Reading the interface between a nanobody and a DUF424 protein

The target is a DUF424 family protein from a Candidatus Lokiarchaeota archaeon, possibly a single domain of it. The site is built mostly from strands, flanked by helices and loops, and includes the end of the chain. All structures and binding outcomes here are predictions, with no experimental affinity data behind them.

Target: MKVYIKLHNKPSGQVIAVCDADLLGKVIKTKKLSINVSTGFYKGELISIEEAINILKNASNFNIIGSNIIAAVVRNKIIPDTAILKINNIPLAMKFII

Starting nanobody: QVQLVESGGGLVQAGDSLRVSCAGSGFFGDNSLTGWFRQAPGKEREFVASILGPGLIMYADSVRGRFTISRDNAESMMYLQMNSLKPEDTAVYYCAAARASTYDLSSPSTYAYWGQGTQVTVSS

Folding the sequences together gives this model.
């Protein structure tokens, strides 16, 4: 399965954005929370999940959304399953170190 | 010193719109947690809205549908568009930023950095 990955390089550090390919451009909502899987943030290269995992293993800051990529990062112990937020049954995780 | 600075407050009538702004060079990034709180006289500081990362957004129930939070990370600005204002929206509005990301978006204790506030007054 394929995912979009985009590397955001800023003076303050790198943020890696990953989303399952089928989520790109969607708005996911509950009563309290919403997230826009915006093309400006998530639309980068289309790569395999295996390639994305190799990149994420060494990442300090990332923002990932989708059942496929999240299952893979949990399986590879990049994040614990307790760090996952679900919005309308779509899992996401954000790792943010200042 | 880097700091958060609110602007755009004022006196308006019920039903009006107003946009408040927060300048915060160094606080707004692609994974940052930032938001708006407000405090009416004699009340505790209350959550209004927040953005985590590129657009995970939460609103307090009392403002959902009327207020819109947005953030322009490139310009180091955060905004709160307030429509259909009511007298109970009268408060000092504070911009806030967290030191680290968390999914506890609505708790004041999540936020380490605060502006001085801007007064919004809605008359009936």
């Amino acid at each position: 399965m394929k995912v979009y990955i985009k590397l955001h390089n800023k003076p303050s550090g790198q943020v890696i954005a990953v989303c399952d390919a089928d989520l790109l451009g969607k708005v996911i909502k509950t009563k309290k929370l919403s997230i826009n899987v915006s093309t400006g943030f998530y639309k980068g290269e289309l790569i395999s999940i295996e390639e994305a995992i190799n990149i994420l293993k060494n990442a300090s800051n990332f923002n990932i959304i989708g059942s496929n990529i999240i299952a893979a990062v949990v399986r590879n112990k990049i994040i614990p399953d307790t760090a996952i937020l679900k919005i309308n049954n779509i899992p996401l995780a954000m790792k943010f170190i200042i | 010193q880097v700091q958060l600075v609110e602007s755009g407050g004022g006196l308006v009538q019920a039903g009006d719109s107003l946009r408040v702004s927060c300048a915060g060079s160094g606080f707004f990034g692609d994974n940052s947690l930032t938001g708006w709180f407000r405090q009416a006289p004699g009340k505790e500081r209350e959550f209004v809205a927040s953005i985590l990362g590129p657009g995970l957004i939460m609103y307090a129930d009392s403002v959902r549908g009327r207020f819109t939070i947005s953030r322009d990370n490139a310009e180091s600005m955060m905004y709160l568009q307030m429509n259909s204002l009511k007298p109970e929206d009268t408060a000092v509005y504070y911009c806030a930023a967290a030191r680290a990301s968390t999914y506890d978006l609505s708790s004041p204790s999540t936020y380490a950095y605060w502006g001085q506030g801007t007064q919004v007054t809605v008359s009936s």

Residues are numbered sequentially along each chain, not by an antibody scheme. Swaps are always in the binder, and each variant is compared with the template, the best design so far.

1. In the starting design, CDR2's G53 grazes target N63 and M94, while CDR3's R99 grazes target F96 and I98. How would you characterise binding after G53->R/R99->M? Result: greatly impaired, by prediction. No reliable pose emerges. Arginine may be too large for the space at 53, but either swap could be responsible.

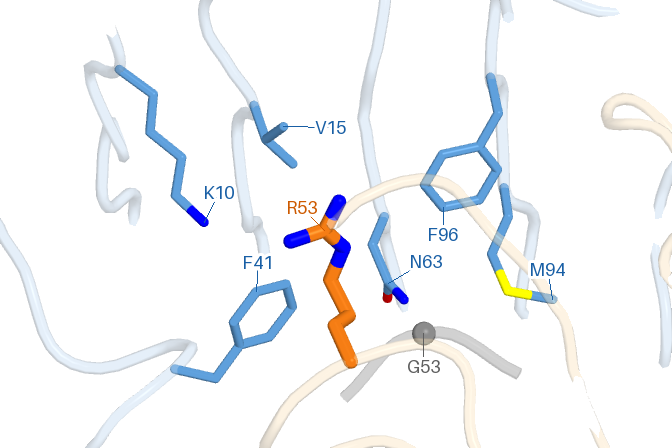
G53->R near target N63, M94 and F96, with the old side chain gray, the new one orange and target residues blue. These views use one predicted model apiece and draw its polar contacts as dashes; the text counts only contacts that most of the models share.

2. G29 in CDR1 has no steady contact, while L56 in CDR2 rests against target L33, I35, I87 and M94. Gain, loss or no change from G29->F/L56->I? Result: a predicted gain, and this becomes the template. I56 trades target M94 for L92, and F29 still makes no steady contact. Binder F28 and S101 pick up target K10 and M94 respectively. Isoleucine plausibly suits this hydrophobic patch, though F29 could be helping by shaping its loop.

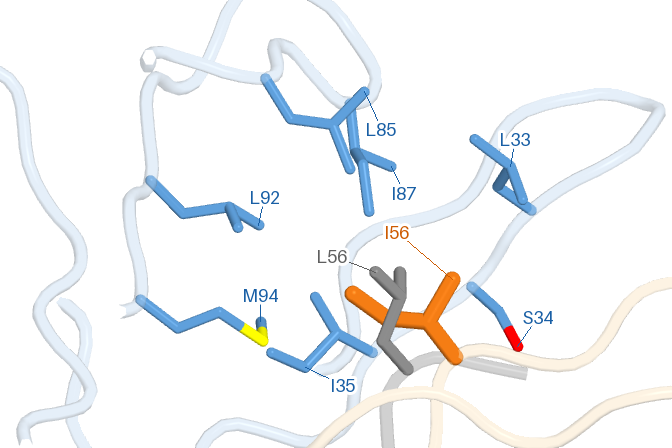
L56->I among target L33, I35, I87, L92 and M94.

3. N31 in CDR1 touches target V15 and F96 and hydrogen-bonds to N63; P54 in CDR2 lies against target F41 and N63. Would N31->V/P54->M make a stronger or a weaker candidate? Result: weaker, the prediction suggests. V31 touches target V15 and F41, M54 keeps only F41, and binder S101 loses its side-chain hydrogen bond to the target F96 backbone. Valine cannot replace the amide's bond, which may explain part of the cost.

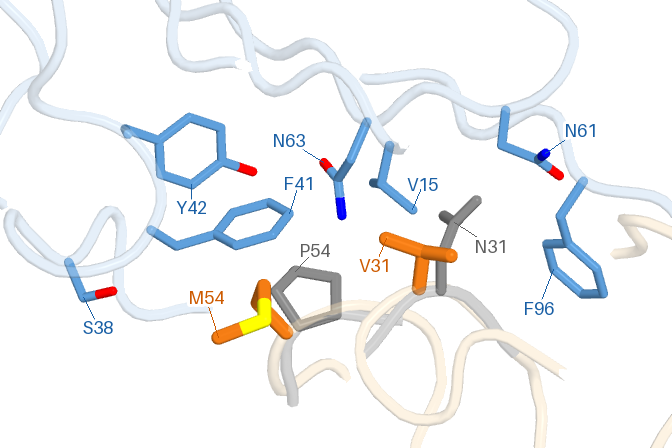
N31->V/P54->M with target V15, F41, N63 and F96.

4. With P54 still against target F41 and N63, what is the binding outcome of P54->W? Result: greatly improved predicted binding, giving a new template. W54 spreads across target I35, N63, L85, L92, A93 and M94, and hydrogen-bonds to N63, although binder N31 gives up its own bond there. The indole probably succeeds by covering a broad hydrophobic surface while offering an NH to a polar neighbour.

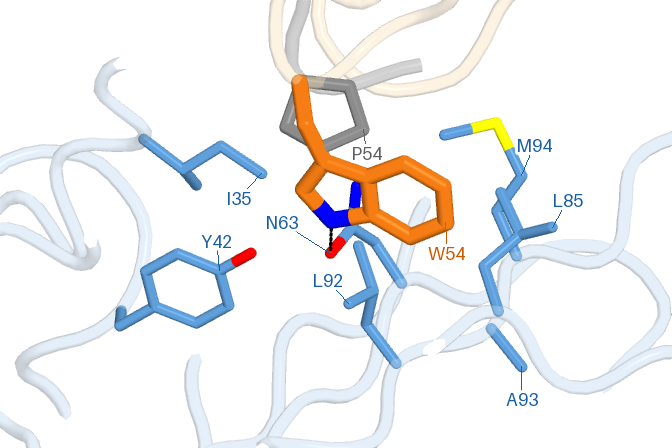
P54->W, the old binder laid onto the new pose, with target I35, N63, L92 and M94.

5. S32 in CDR1 brushes target M94 and F96. S101 in CDR3 sits against target K95 and F96, bonding to the F96 backbone through both its backbone and its hydroxyl. Gain, loss or no change from S32->Y/S101->V? Result: a large predicted loss, with no dependable pose. Valine removes the hydroxyl and tyrosine may crowd the interface; either could do the damage.

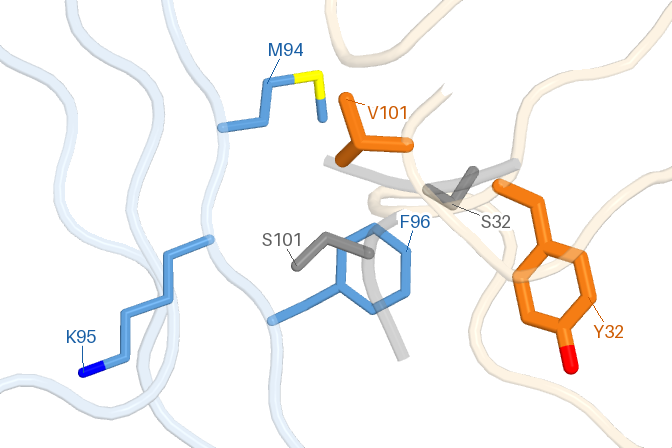
S32->Y/S101->V beside target M94, K95 and F96.

6. T110 in CDR3 makes no steady contact with the target. Is T110->N a stronger or a weaker candidate? Result: much weaker, as modelled. N110 makes no steady contact either. Binder D30 loses a backbone hydrogen bond to target N63, while binder N31 and Y103 each gain a bond. The contacts do not explain so large a drop.

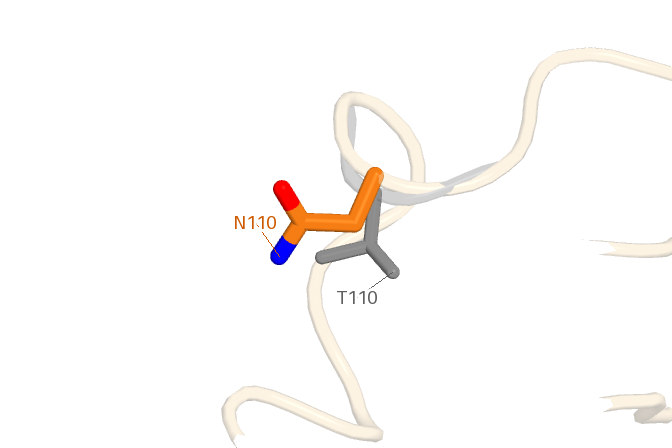
T110->N, the old binder laid onto the new pose, with no target residue close enough to draw.

7. I56 now touches target L33, and CDR3's Y113 leans on target I98 and hydrogen-bonds to its backbone. Characterise binding after I56->Y/Y113->E. Result: predicted to be severely impaired. Y56 shifts to target L85 and I87, and E113 only skims I98. Losing the ring and its bond, and placing a negative charge near the target's C-terminus, are plausible costs, though Y56 may share the blame.

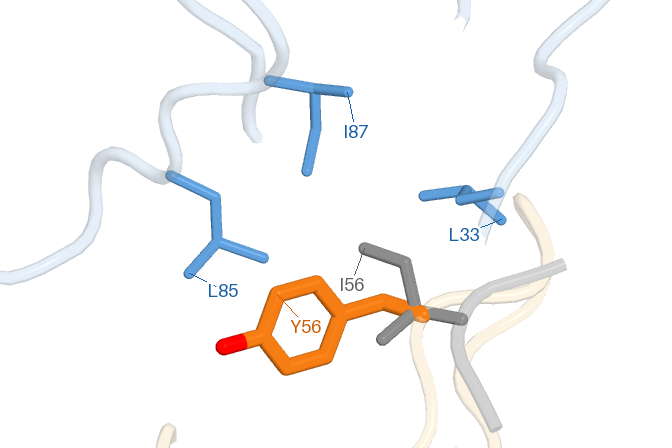
I56->Y with target L33, L85 and I87.

8. G26 in CDR1 just reaches target S12, and L52 in CDR2 rests on target M94. Gain, loss or no change from G26->S/L52->F? Result: a heavy computed loss. S26 remains marginal and F52 adds target L85, but binder S101 loses its hydroxyl bond to target F96. The larger ring may nudge CDR3 out of place, or position 26 may need glycine's flexibility.

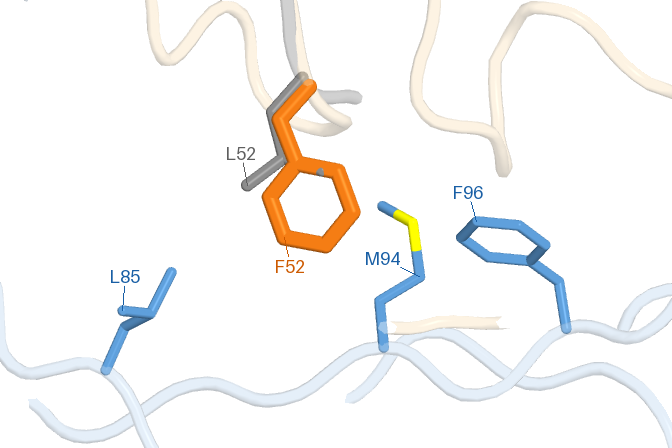
L52->F with target L85, M94 and F96.

9. F28 in CDR1 lies against target H8, N9, K10 and V15, while G53 skims target M94. Stronger or weaker with F28->T/G53->P? Result: stronger, by prediction, and the template takes both swaps. T28 touches target G13 and V15, and P53 settles onto M94. CDR1 gives up D30's contacts with target F41 and N63 but gains polar links: binder F27's backbone to target S12, D30 to K10 as a salt bridge, and N31 to the F62 backbone. Threonine may let CDR1 reseat while proline stiffens CDR2, but their contributions cannot be separated.

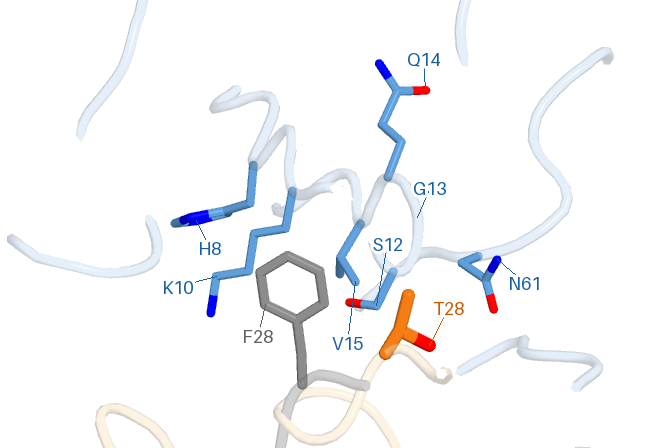
F28->T with target K10, S12, G13 and V15.

10. G55 in CDR2 only brushes target L33. What becomes of binding with G55->A? Result: it is predicted to be impaired. A55 has no steady contact, and nothing else changes at the interface. The loop may need a backbone shape that glycine adopts more easily.

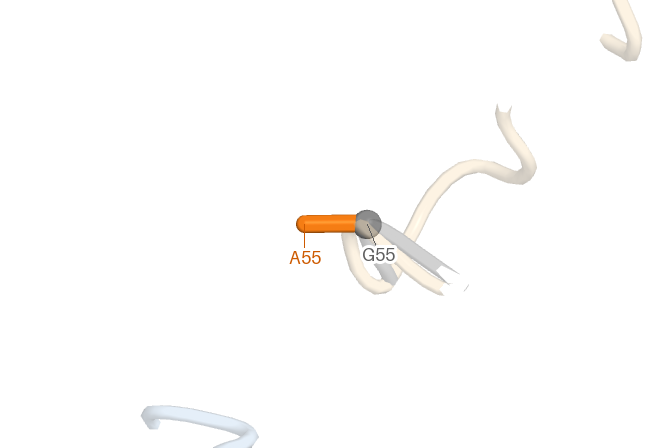
G55->A, with no target residue near enough to draw.

11. Y113 still holds target I98 by packing and by a hydrogen bond to its backbone. Gain, loss or no change from Y113->L? Result: a large modelled loss. L113 loses steady contact, and binder S101's hydroxyl lets go of target F96. As glutamate also fared poorly here, tyrosine's reach and hydroxyl probably matter more than hydrophobicity alone.

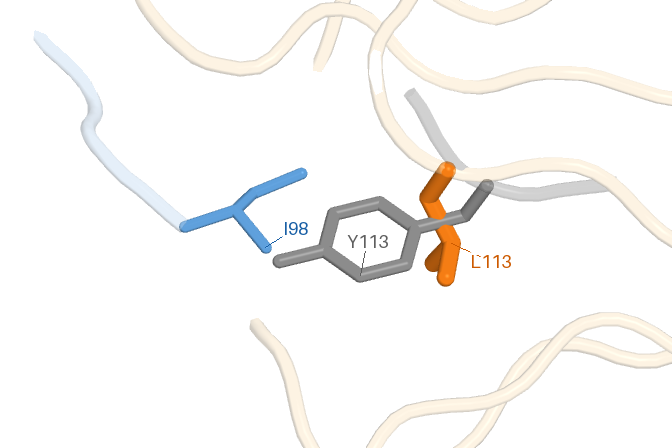
Y113->L beside target I98.

12. W54 covers target I35, N63, L92, A93 and M94, bonding to Y42 and N63; I56 touches target L33, I35 and I87. Is W54->P/I56->L, which restores both starting residues, stronger or weaker? Result: much weaker, the prediction says. P54 touches target I35, F41 and Y42 without hydrogen bonds, L56 keeps only L33, and CDR1 loses target S12, G13 and V15 at positions 27 and 28. Given variant 4, removing the indole is probably the main cost.

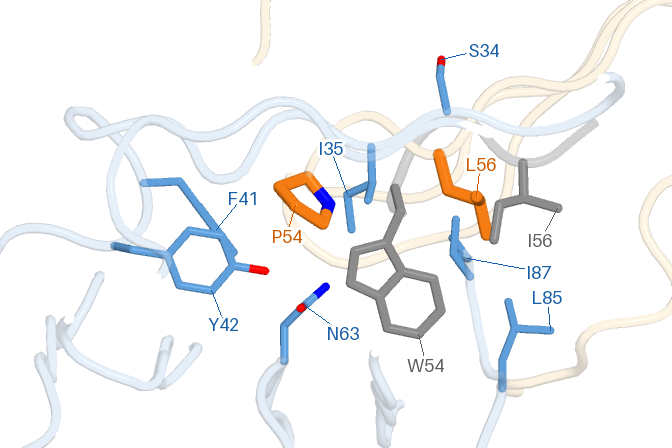
W54->P/I56->L with target I35, F41, Y42 and N63.

13. F27 in CDR1 rests on target I98, and its backbone bonds to target S12. Characterise the outcome of F27->M. Result: sharply impaired predicted binding. M27 keeps I98 but the S12 bond goes, and binder S101 stops packing against target M94 and K95. The rigid ring may brace the loops in a way that flexible methionine cannot.

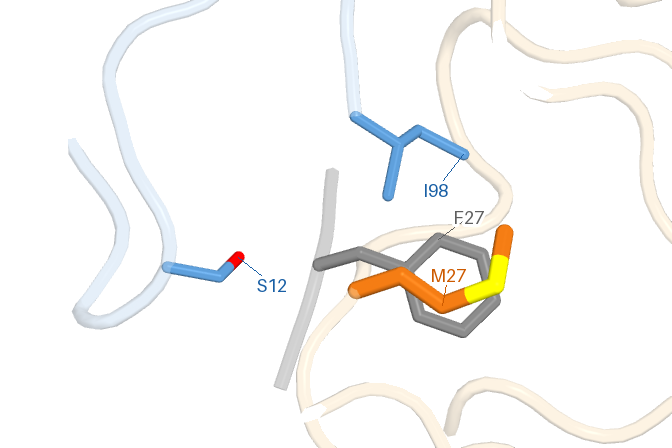
F27->M with target S12 and I98.

14. S32 grazes target F96, while CDR3's Y103 lies against target A83, L85 and M94 and bonds to the A83 backbone. Gain, loss or no change from S32->F/Y103->F? Result: a major predicted loss, with no trustworthy pose. Both aromatic swaps at 32 accompany this outcome, suggesting little room there. Neither is tested alone, however, and the missing Y103 hydroxyl could also matter.

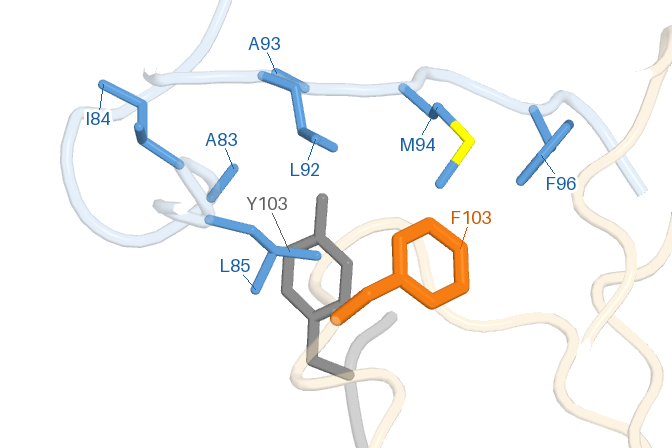
Y103->F with target A83, L85 and M94.

15. In CDR3, A98 touches target F96, and R99 pairs backbone to backbone with target I98. Would A98->S/R99->K be stronger or weaker? Result: far weaker, as computed, and no convincing pose appears. Serine puts a polar group against an aromatic ring, which may be unfavourable. Lysine could keep the backbone bond, so any need for arginine goes unexplained by the contacts.

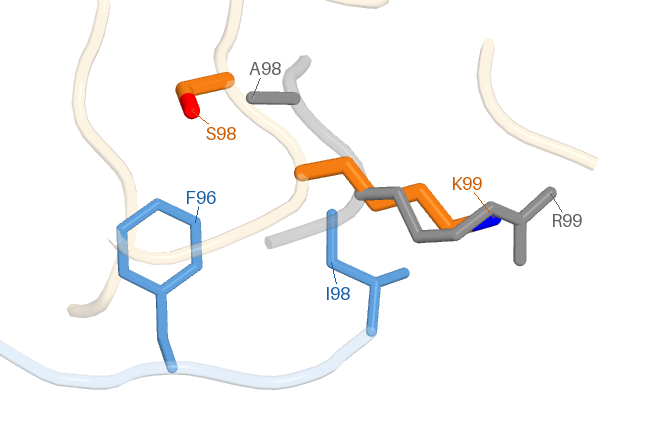
A98->S/R99->K with target F96 and I98.

16. W54 spans the patch around target L92 and M94 and bonds to Y42 and N63, with I56 alongside on target L33, I35 and I87. How does binding fare with W54->Y/I56->M? Result: greatly impaired in the prediction, with no reliable pose. Tyrosine may not reproduce the indole's breadth and bonding geometry, but methionine's role is not isolated.

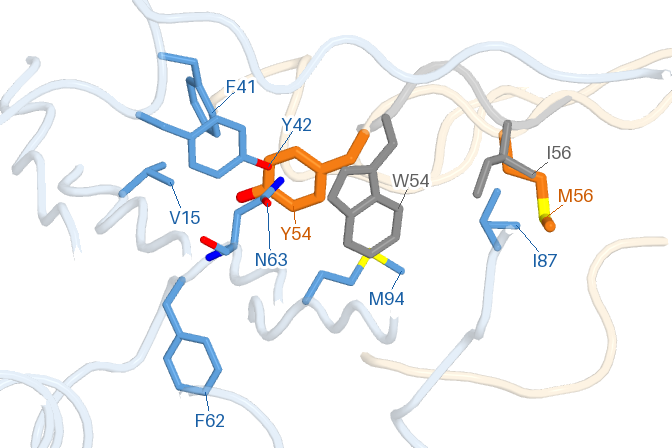
W54->Y/I56->M, laid onto the earlier design's pose, with target Y42, N63, I87 and M94.

17. The binder's own L33, in CDR1, packs against target F96. Gain, loss or no change from L33->F? Result: a large predicted loss. F33 adds target M94, but binder L52 loses it, and binder S101 loses both target K95 and its hydroxyl bond to F96. The ring probably displaces neighbours that already fit well.

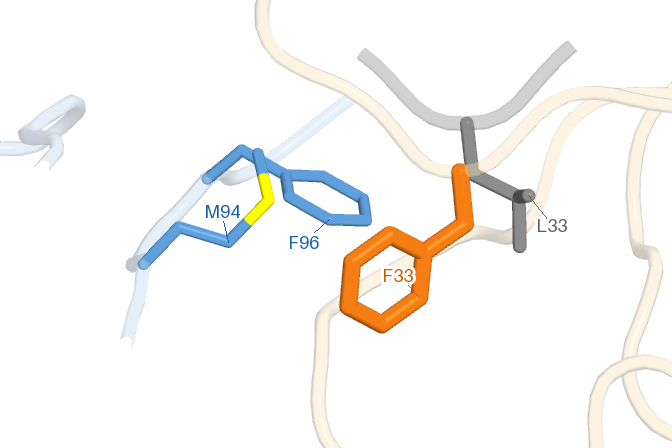
Binder L33->F against target M94 and F96.

The best design is variant 9, predicted to bind far better than the start and with a confidently modelled interface. It carries F28->T/G29->F/G53->P/P54->W/L56->I.

Best design: QVQLVESGGGLVQAGDSLRVSCAGSGFTFDNSLTGWFRQAPGKEREFVASILPWGIIMYADSVRGRFTISRDNAESMMYLQMNSLKPEDTAVYYCAAARASTYDLSSPSTYAYWGQGTQVTVSS

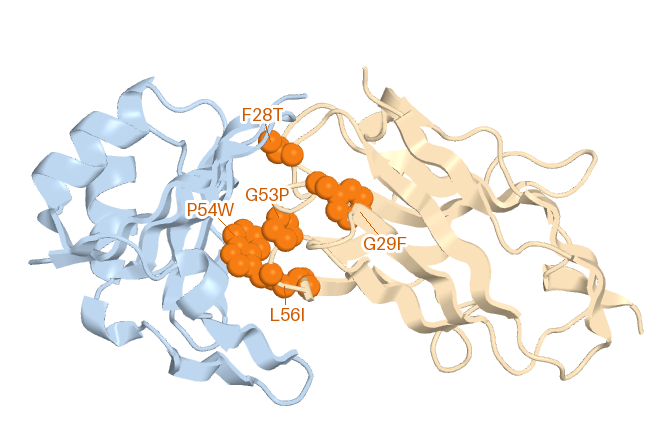
The whole final complex, with the target pale blue, the binder pale orange and side chains that differ from the start as orange spheres.

What does this target want from a binder? The predictions favour tryptophan at binder position 54, covering target I35, L92, A93 and M94 and bonding to Y42 and N63; it is the only gain traced to a single swap. Around it they favour compact hydrophobic residues, L52, P53 and I56, with glycine at 55.

Along the target's end, from M94 to I98, they favour close packing and hydrogen bonds to the backbone: binder L33 and A98 on target F96, a small hydroxyl at 101, the backbone of R99, and tyrosine at 113. Binder Y103 adds a bond to target A83. In CDR1 they favour an aromatic ring at 27, with T28, D30 and N31 meeting target V15, K10 and N63 respectively, though the evidence for those three comes from paired swaps.

They disfavour extra bulk at binder position 33, and probably at 32 and 52, along with changes that break S101's hydroxyl bond to target F96. Even T110, which makes no steady contact, is predicted to be costly to replace with asparagine.